Interviewer: Let's begin with the molecules. The target is a PepSY domain-containing protein from Enterococcus, possibly one domain of it: MKRILIGLALLIIFGHTTVGHTASFMNSKKISISVEEAVSIFQTEYPNTDITSLELDRSFGKYYYEIEGVDDSIEYKLTIDAKNKKVKNKEQELLDVEDQGSEQKKIDFSTIISTKQASKIAINHIGKGKTTDWKLDKNLSTTYWEVTVKKIGKTSKVSIDAISGKVLAVEEDD
The starting design is an antibody Fv, a heavy and a light variable domain: VH: QVQLQQPGAELVKPGASVKLSCKASGYTLTSYYMHWVKQRPGHGLEWIGEINPGNGKTNYNEKIQKKATLTADKSSSTAFMQLSSLTSEDSAVYYCARGGPSSAFGVWGAGTTVTVSS VL: DILLTQSPAILSVSPGERVSFSCRASQSVNMFLHWYQQRTNGSPRLLIKYAIILESGIPSRFSGSGSGTDFTLSINSVESEDIANYYCQQTLQKPLTFGSGTKLEIK
How does it sit on the target?

Designer: The heavy chain covers the end of a target helix, T44 and E45, and the loop that follows, Y46 to N48. H:Y33 in CDR-H1 hydrogen-bonds to the backbone of E45 and rests against P47, while H:Y32 hydrogen-bonds to N48. From CDR-H2, H:N52 hydrogen-bonds to the backbone of T44 and H:N55 lies against T44's side. In CDR-H3, H:P101 covers Y46 and H:S102 hydrogen-bonds to Q92. The light chain takes the neighboring strands: L:M31 meets L94, L:F32 covers I74 and Q92, and L:Y50 nestles among S73, I74 and L94. L:K49 forms a salt bridge with D72. Numbers simply run along each chain, not by an antibody scheme.

Interviewer: How much of this is measured?

Designer: None of it: the complexes are modeled, and the binding outcomes are predictions computed from those models. Whether any of these designs really binds is unknown.

Interviewer: Trial 1 pairs two mutations, H:Y33F and L:Y50H. What is at stake?

Designer: H:Y33F removes the hydroxyl that hydrogen-bonds to E45's backbone but keeps the ring that sits on P47. L:Y50H swaps a large aromatic ring for a smaller, more polar one where the tyrosine touches S73, I74 and L94. Together they make the design less likely to bind, by the model, so the baseline stays. The model finds no placement it can trust, which leaves no new contacts to read. Losing the hydroxyl and losing the larger ring could each hurt, and this pair can't separate them.

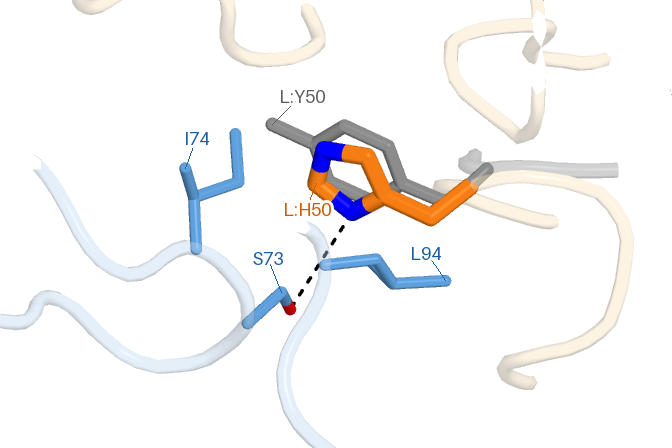
L:Y50H, with the old side chain in gray, the new one in orange, and the target's S73, I74 and L94 in blue. Each close-up shows one of several predicted models, with close polar atoms joined by dashes; a bond that most other predictions lack is treated as absent in the text.

Interviewer: Trial 2 changes the light-chain position alone, with L:Y50R. What does arginine do there?

Designer: It replaces the same tyrosine, with its contacts to S73, I74 and L94, by a long, charged side chain. The result is a predicted loss, and the baseline is unchanged. Again the pose is too uncertain to interpret. A likely reason is that a charged chain is a poor substitute for an aromatic ring beside the greasy I74 and L94.

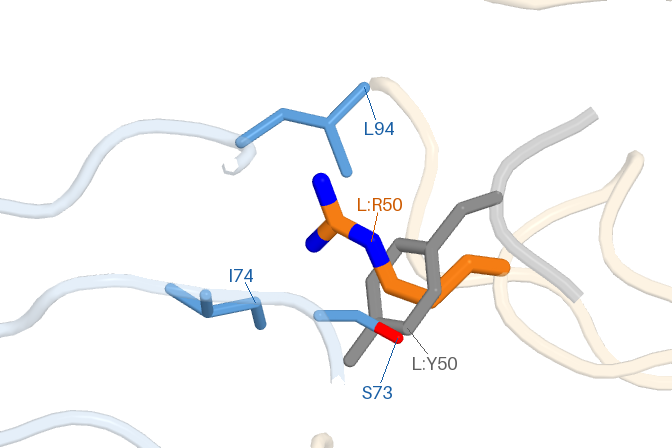
L:Y50R beside the target's S73, I74 and L94.

Interviewer: Trial 3 is H:S31F, in CDR-H1. What does the serine do in the baseline?

Designer: Very little: it only grazes P47 and N48. Phenylalanine offers far more surface, but the model rates the design less likely to bind, and the mutation is dropped. No dependable pose comes with it. Perhaps the spot is simply too tight for a bulky ring.

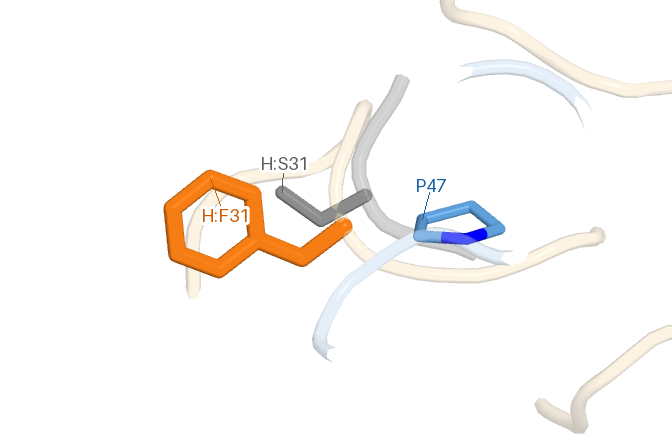
H:S31F near the target's P47.

Interviewer: Trial 4 combines L:M31Q in CDR-L1 with L:I52M in CDR-L2. What do the old residues touch?

Designer: L:M31 lies against L94, while L:I52 has no lasting contact with the target. This pair brings a predicted gain, so both mutations enter the baseline. L:Q31 still covers L94, L:M52 touches nothing steadily, and the salt bridge from L:K49 to D72 disappears. The contacts don't explain the improvement, and the trial can't say which mutation deserves the credit.

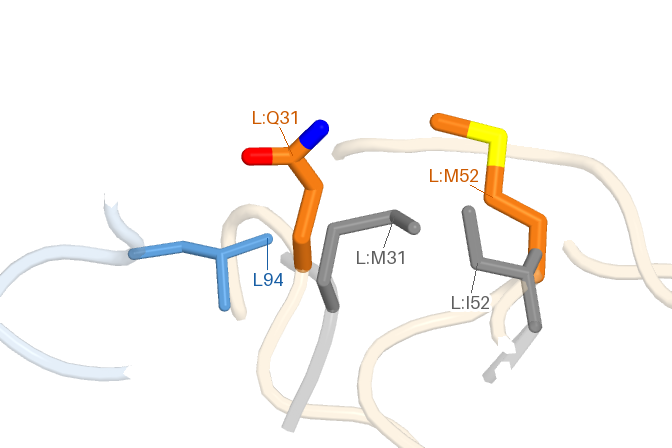
L:M31Q and L:I52M, with the target's L94.

Interviewer: Trial 5 is H:S102A in CDR-H3. Is the serine's hydroxyl doing a job?

Designer: It hydrogen-bonds to Q92, and alanine can't. Even so, the model calls the two designs about equally likely to bind, and the baseline keeps its serine. H:A102 now rests against Q92 instead. That contact may make up for the lost hydrogen bond.

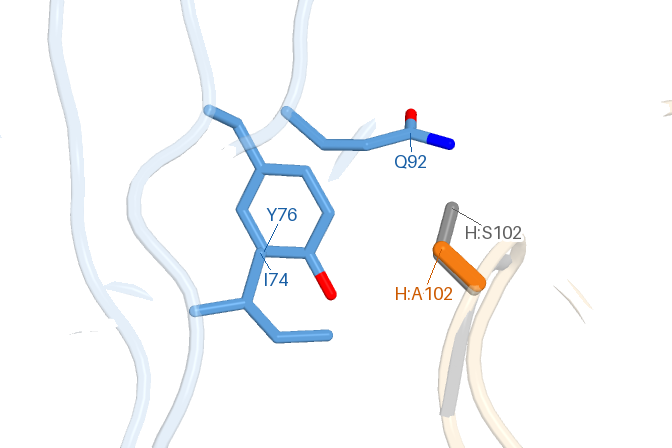
H:S102A, with the target's I74, Y76 and Q92.

Interviewer: Trial 6 is L:F32D. That puts a negative charge where there was an aromatic ring.

Designer: Yes, and the ring covers I74, Q92 and E93. Still, the predicted binding barely moves, so the baseline stands. The modeled antibody, however, sits differently on the target, and L:D32 has no steady contact. This trial therefore says little about how aspartate would fare in the original arrangement, and the contacts don't explain the near tie.

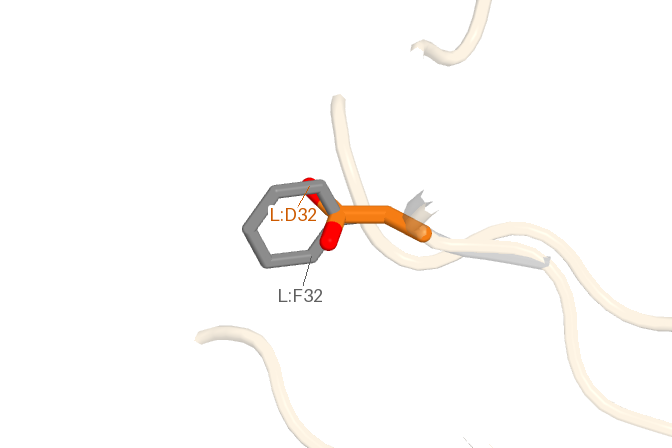
L:F32D, with the old binder laid onto the new pose and no target residue close enough to draw.

Interviewer: Trial 7 is H:G100N, in CDR-H3 next to H:P101. What does the glycine touch?

Designer: Nothing steadily. Yet asparagine here gives a large predicted gain, and H:N100 joins the baseline. Its own side chain only brushes P47 and N48. The clearer changes are next door and in CDR-H1: the backbone of H:P101 now hydrogen-bonds to Y76, and the backbone of H:S31 to N48. Glycine is the most flexible residue, so replacing it may steady the loop in a shape that lets its neighbor reach Y76.

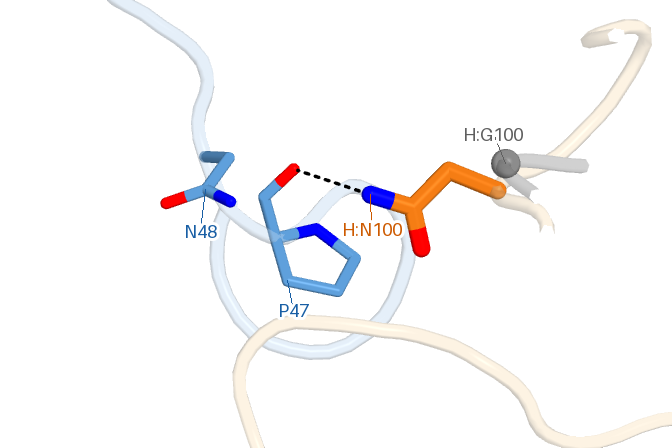
H:G100N near the target's P47 and N48.

Interviewer: Trial 8 goes to that neighbor, with H:P101S.

Designer: In the current baseline H:P101 covers Y46 with its ring and hydrogen-bonds to Y76 through its backbone. With serine, the design is far less likely to bind, by the model, and proline stays. H:S101 still lies on Y46, but the bond to Y76 is gone, as is the one from H:S31's backbone to N48. H:Y32 picks up a hydrogen bond to N48, which evidently doesn't compensate. Proline's rigid ring may be what holds the backbone in place for Y76.

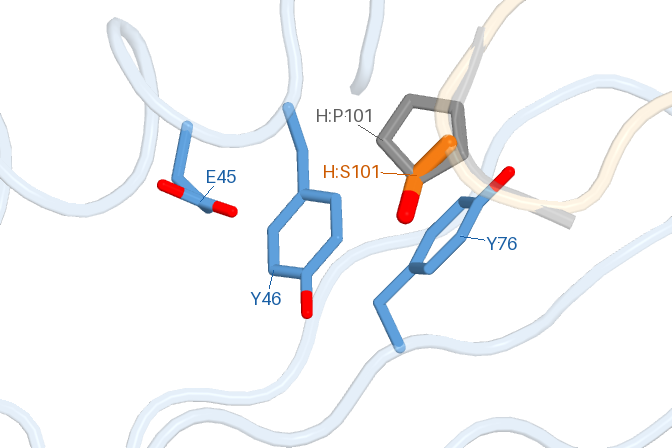
H:P101S, with the target's E45, Y46 and Y76.

Interviewer: Trial 9 is H:G54I in CDR-H2. What is there to begin with?

Designer: A glycine with no steady target contact, close to where H:N52 and H:N55 meet T44. Isoleucine makes the design more likely to bind, by the model, and it becomes part of the baseline. The new side chain covers T44 and P47. The probable reason is plain: a greasy side chain now fills space against P47 that glycine left empty.

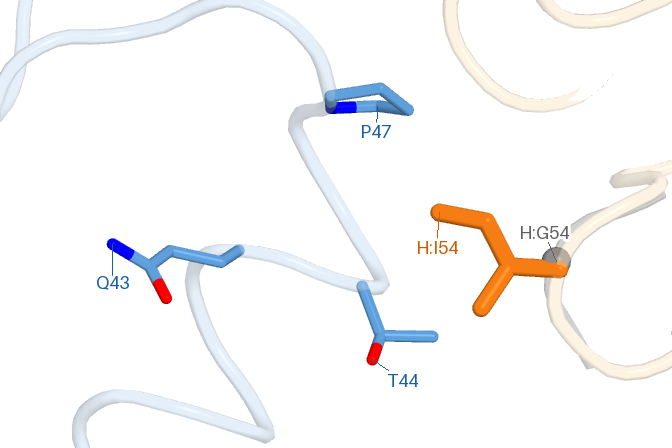
H:G54I, with the target's Q43, T44 and P47.

Interviewer: Trial 10 joins H:S31R and L:F32H, one on each chain.

Designer: H:S31 just grazes P47 and N48, while L:F32 covers I74 and Q92. The pair causes a large predicted loss, and neither mutation is kept. On paper there are new attractions: H:R31 hydrogen-bonds to N48 and lies against it, H:Y32 also bonds to N48, and H:S102 bonds to Q92. Against that, L:H32 has only a faint hold on I74 and Q92, and H:Y33 no longer rests on E45. Histidine's weaker cover could matter, but the trial can't divide the blame between the two.

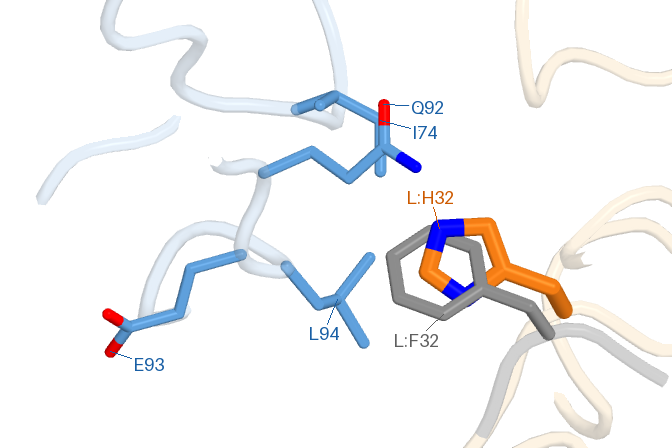
L:F32H, with the target's I74, Q92, E93 and L94.

Interviewer: Trial 11 is H:Y32F. That tyrosine bonded to N48 in the starting design. Does it still?

Designer: Not in the current baseline, where it only skims N48. Removing its hydroxyl leaves predicted binding essentially level, and the baseline keeps tyrosine. H:F32 skims N48 in the same way. Since the hydroxyl wasn't holding anything here, its loss would be expected to cost little.

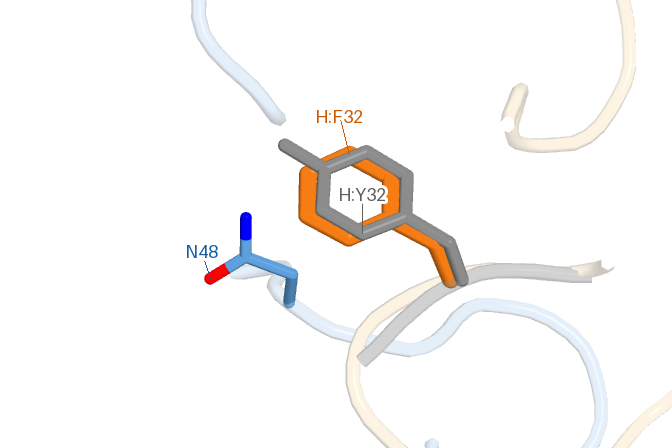
H:Y32F near the target's N48.

Interviewer: Trial 12 returns to CDR-H3 with H:S102P, which places two prolines side by side.

Designer: The serine now has only light contact with I74 and Q92. Proline gains surface, covering I74, Y76 and Q92, but the outcome is a predicted loss and the serine remains. H:P101 comes away from Y46 and loses its backbone bond to Y76, and H:Y33 leaves E45. A second rigid residue probably bends the loop out of its useful shape, something the small, flexible alanine at this position didn't do.

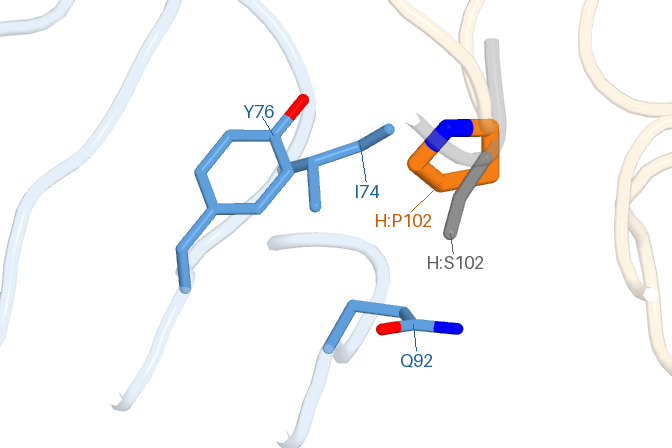
H:S102P, with the target's I74, Y76 and Q92.

Interviewer: Trial 13 is H:P101A. Alanine is small and nonpolar, so what changes?

Designer: The proline's cover on Y46 and its backbone bond to Y76 are both in play. The model predicts a large loss, and proline stays. H:A101 rests on both Y46 and Y76, yet the backbone bond is missing, and H:Y33 no longer sits on E45. As with serine, side-chain contact survives while the backbone bond doesn't, which again suggests that proline's stiffness matters.

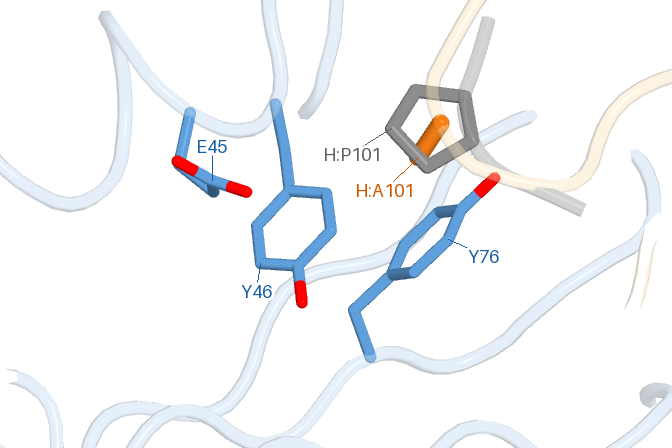
H:P101A, with the target's E45, Y46 and Y76.

Interviewer: Trial 14 is H:T30Q, at the edge of CDR-H1.

Designer: The threonine has only a glancing contact with P47, and so does the longer glutamine. By the model, the two are about as likely to bind as each other, and threonine is retained. A polar swap at the rim with no new contact would be expected to do little.

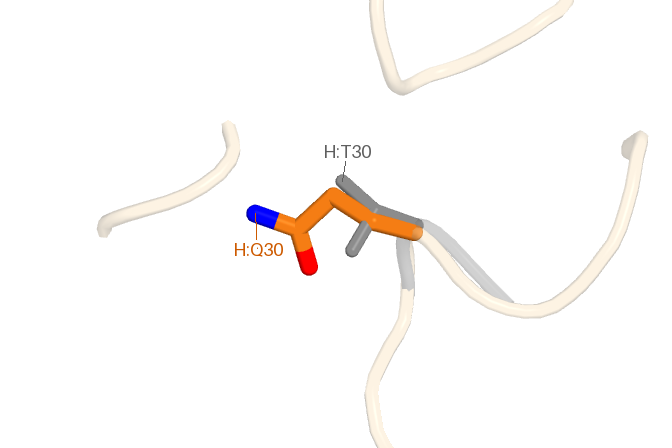
H:T30Q, with no target residue close enough to draw.

Interviewer: Trial 15 is H:P101S again, this time with H:I54 in the baseline. Does the background matter?

Designer: The proline's role is the same, covering Y46 and bonding to Y76 through its backbone. The answer is the same too: a large predicted loss, and the baseline holds. H:S101 keeps Y46 but not the bond to Y76, and H:Y33 lets go of E45. New hydrogen bonds from H:Y32 to N48 and from H:S102 to Q92 don't rescue it. Losing proline's rigidity remains the likeliest explanation.

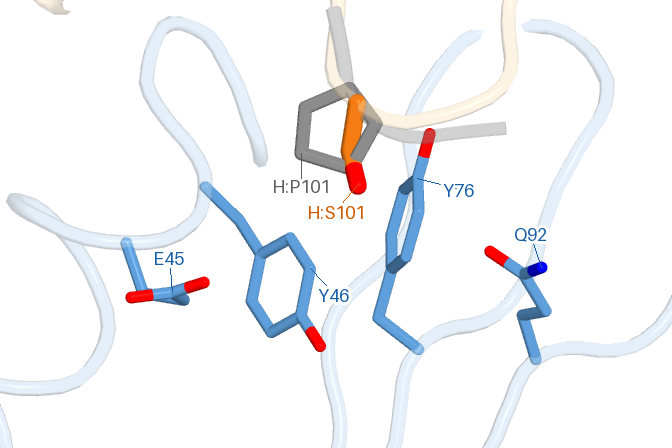
H:P101S, with the target's E45, Y46, Y76 and Q92.

Interviewer: So which design stands at the end?

Designer: The baseline carrying H:G54I, H:G100N, L:M31Q and L:I52M, which is far more likely to bind than the starting design, by the model.
The final design: VH: QVQLQQPGAELVKPGASVKLSCKASGYTLTSYYMHWVKQRPGHGLEWIGEINPINGKTNYNEKIQKKATLTADKSSSTAFMQLSSLTSEDSAVYYCARGNPSSAFGVWGAGTTVTVSS VL: DILLTQSPAILSVSPGERVSFSCRASQSVNQFLHWYQQRTNGSPRLLIKYAMILESGIPSRFSGSGSGTDFTLSINSVESEDIANYYCQQTLQKPLTFGSGTKLEIK

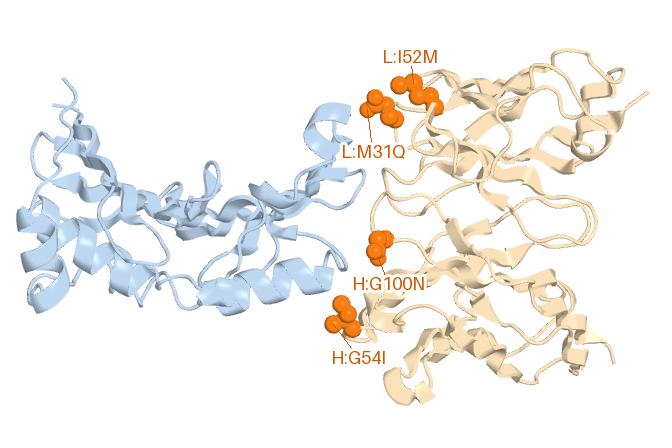
The whole final complex, with the target in pale blue, the binder in pale orange, and the side chains that differ from the start as orange spheres.

Interviewer: What, then, does this target want from a binder?

Designer: The predictions favor a stiff, well-shaped CDR-H3 above all. Position H:101 wants proline, covering Y46 with its backbone bonded to Y76; serine and alanine both fail there. H:100 favors asparagine over glycine. H:102 accepts something small, serine or alanine, but not another proline. In CDR-H2, H:54 wants a greasy side chain against T44 and P47, beside H:N52 and H:N55, which hold T44 and were never varied.

In CDR-H1, H:Y33 seems worth keeping for E45 and P47, though it was changed only alongside L:Y50H. H:31 is best left small: phenylalanine hurts, and arginine fails in company with L:F32H. H:30 and H:32 tolerate the modest swaps tried.

On the light chain, L:50 wants an aromatic tyrosine against S73, I74 and L94, and arginine should be avoided. L:Q31 and L:M52 help as a pair, for reasons that stay unclear. L:F32 covers I74 and Q92, but its importance is unsettled. One untested concern is H:K57, which sits near the target's K90, like charge facing like. The broader lesson is that an extra hydrogen bond is no bargain if the loop loses its shape.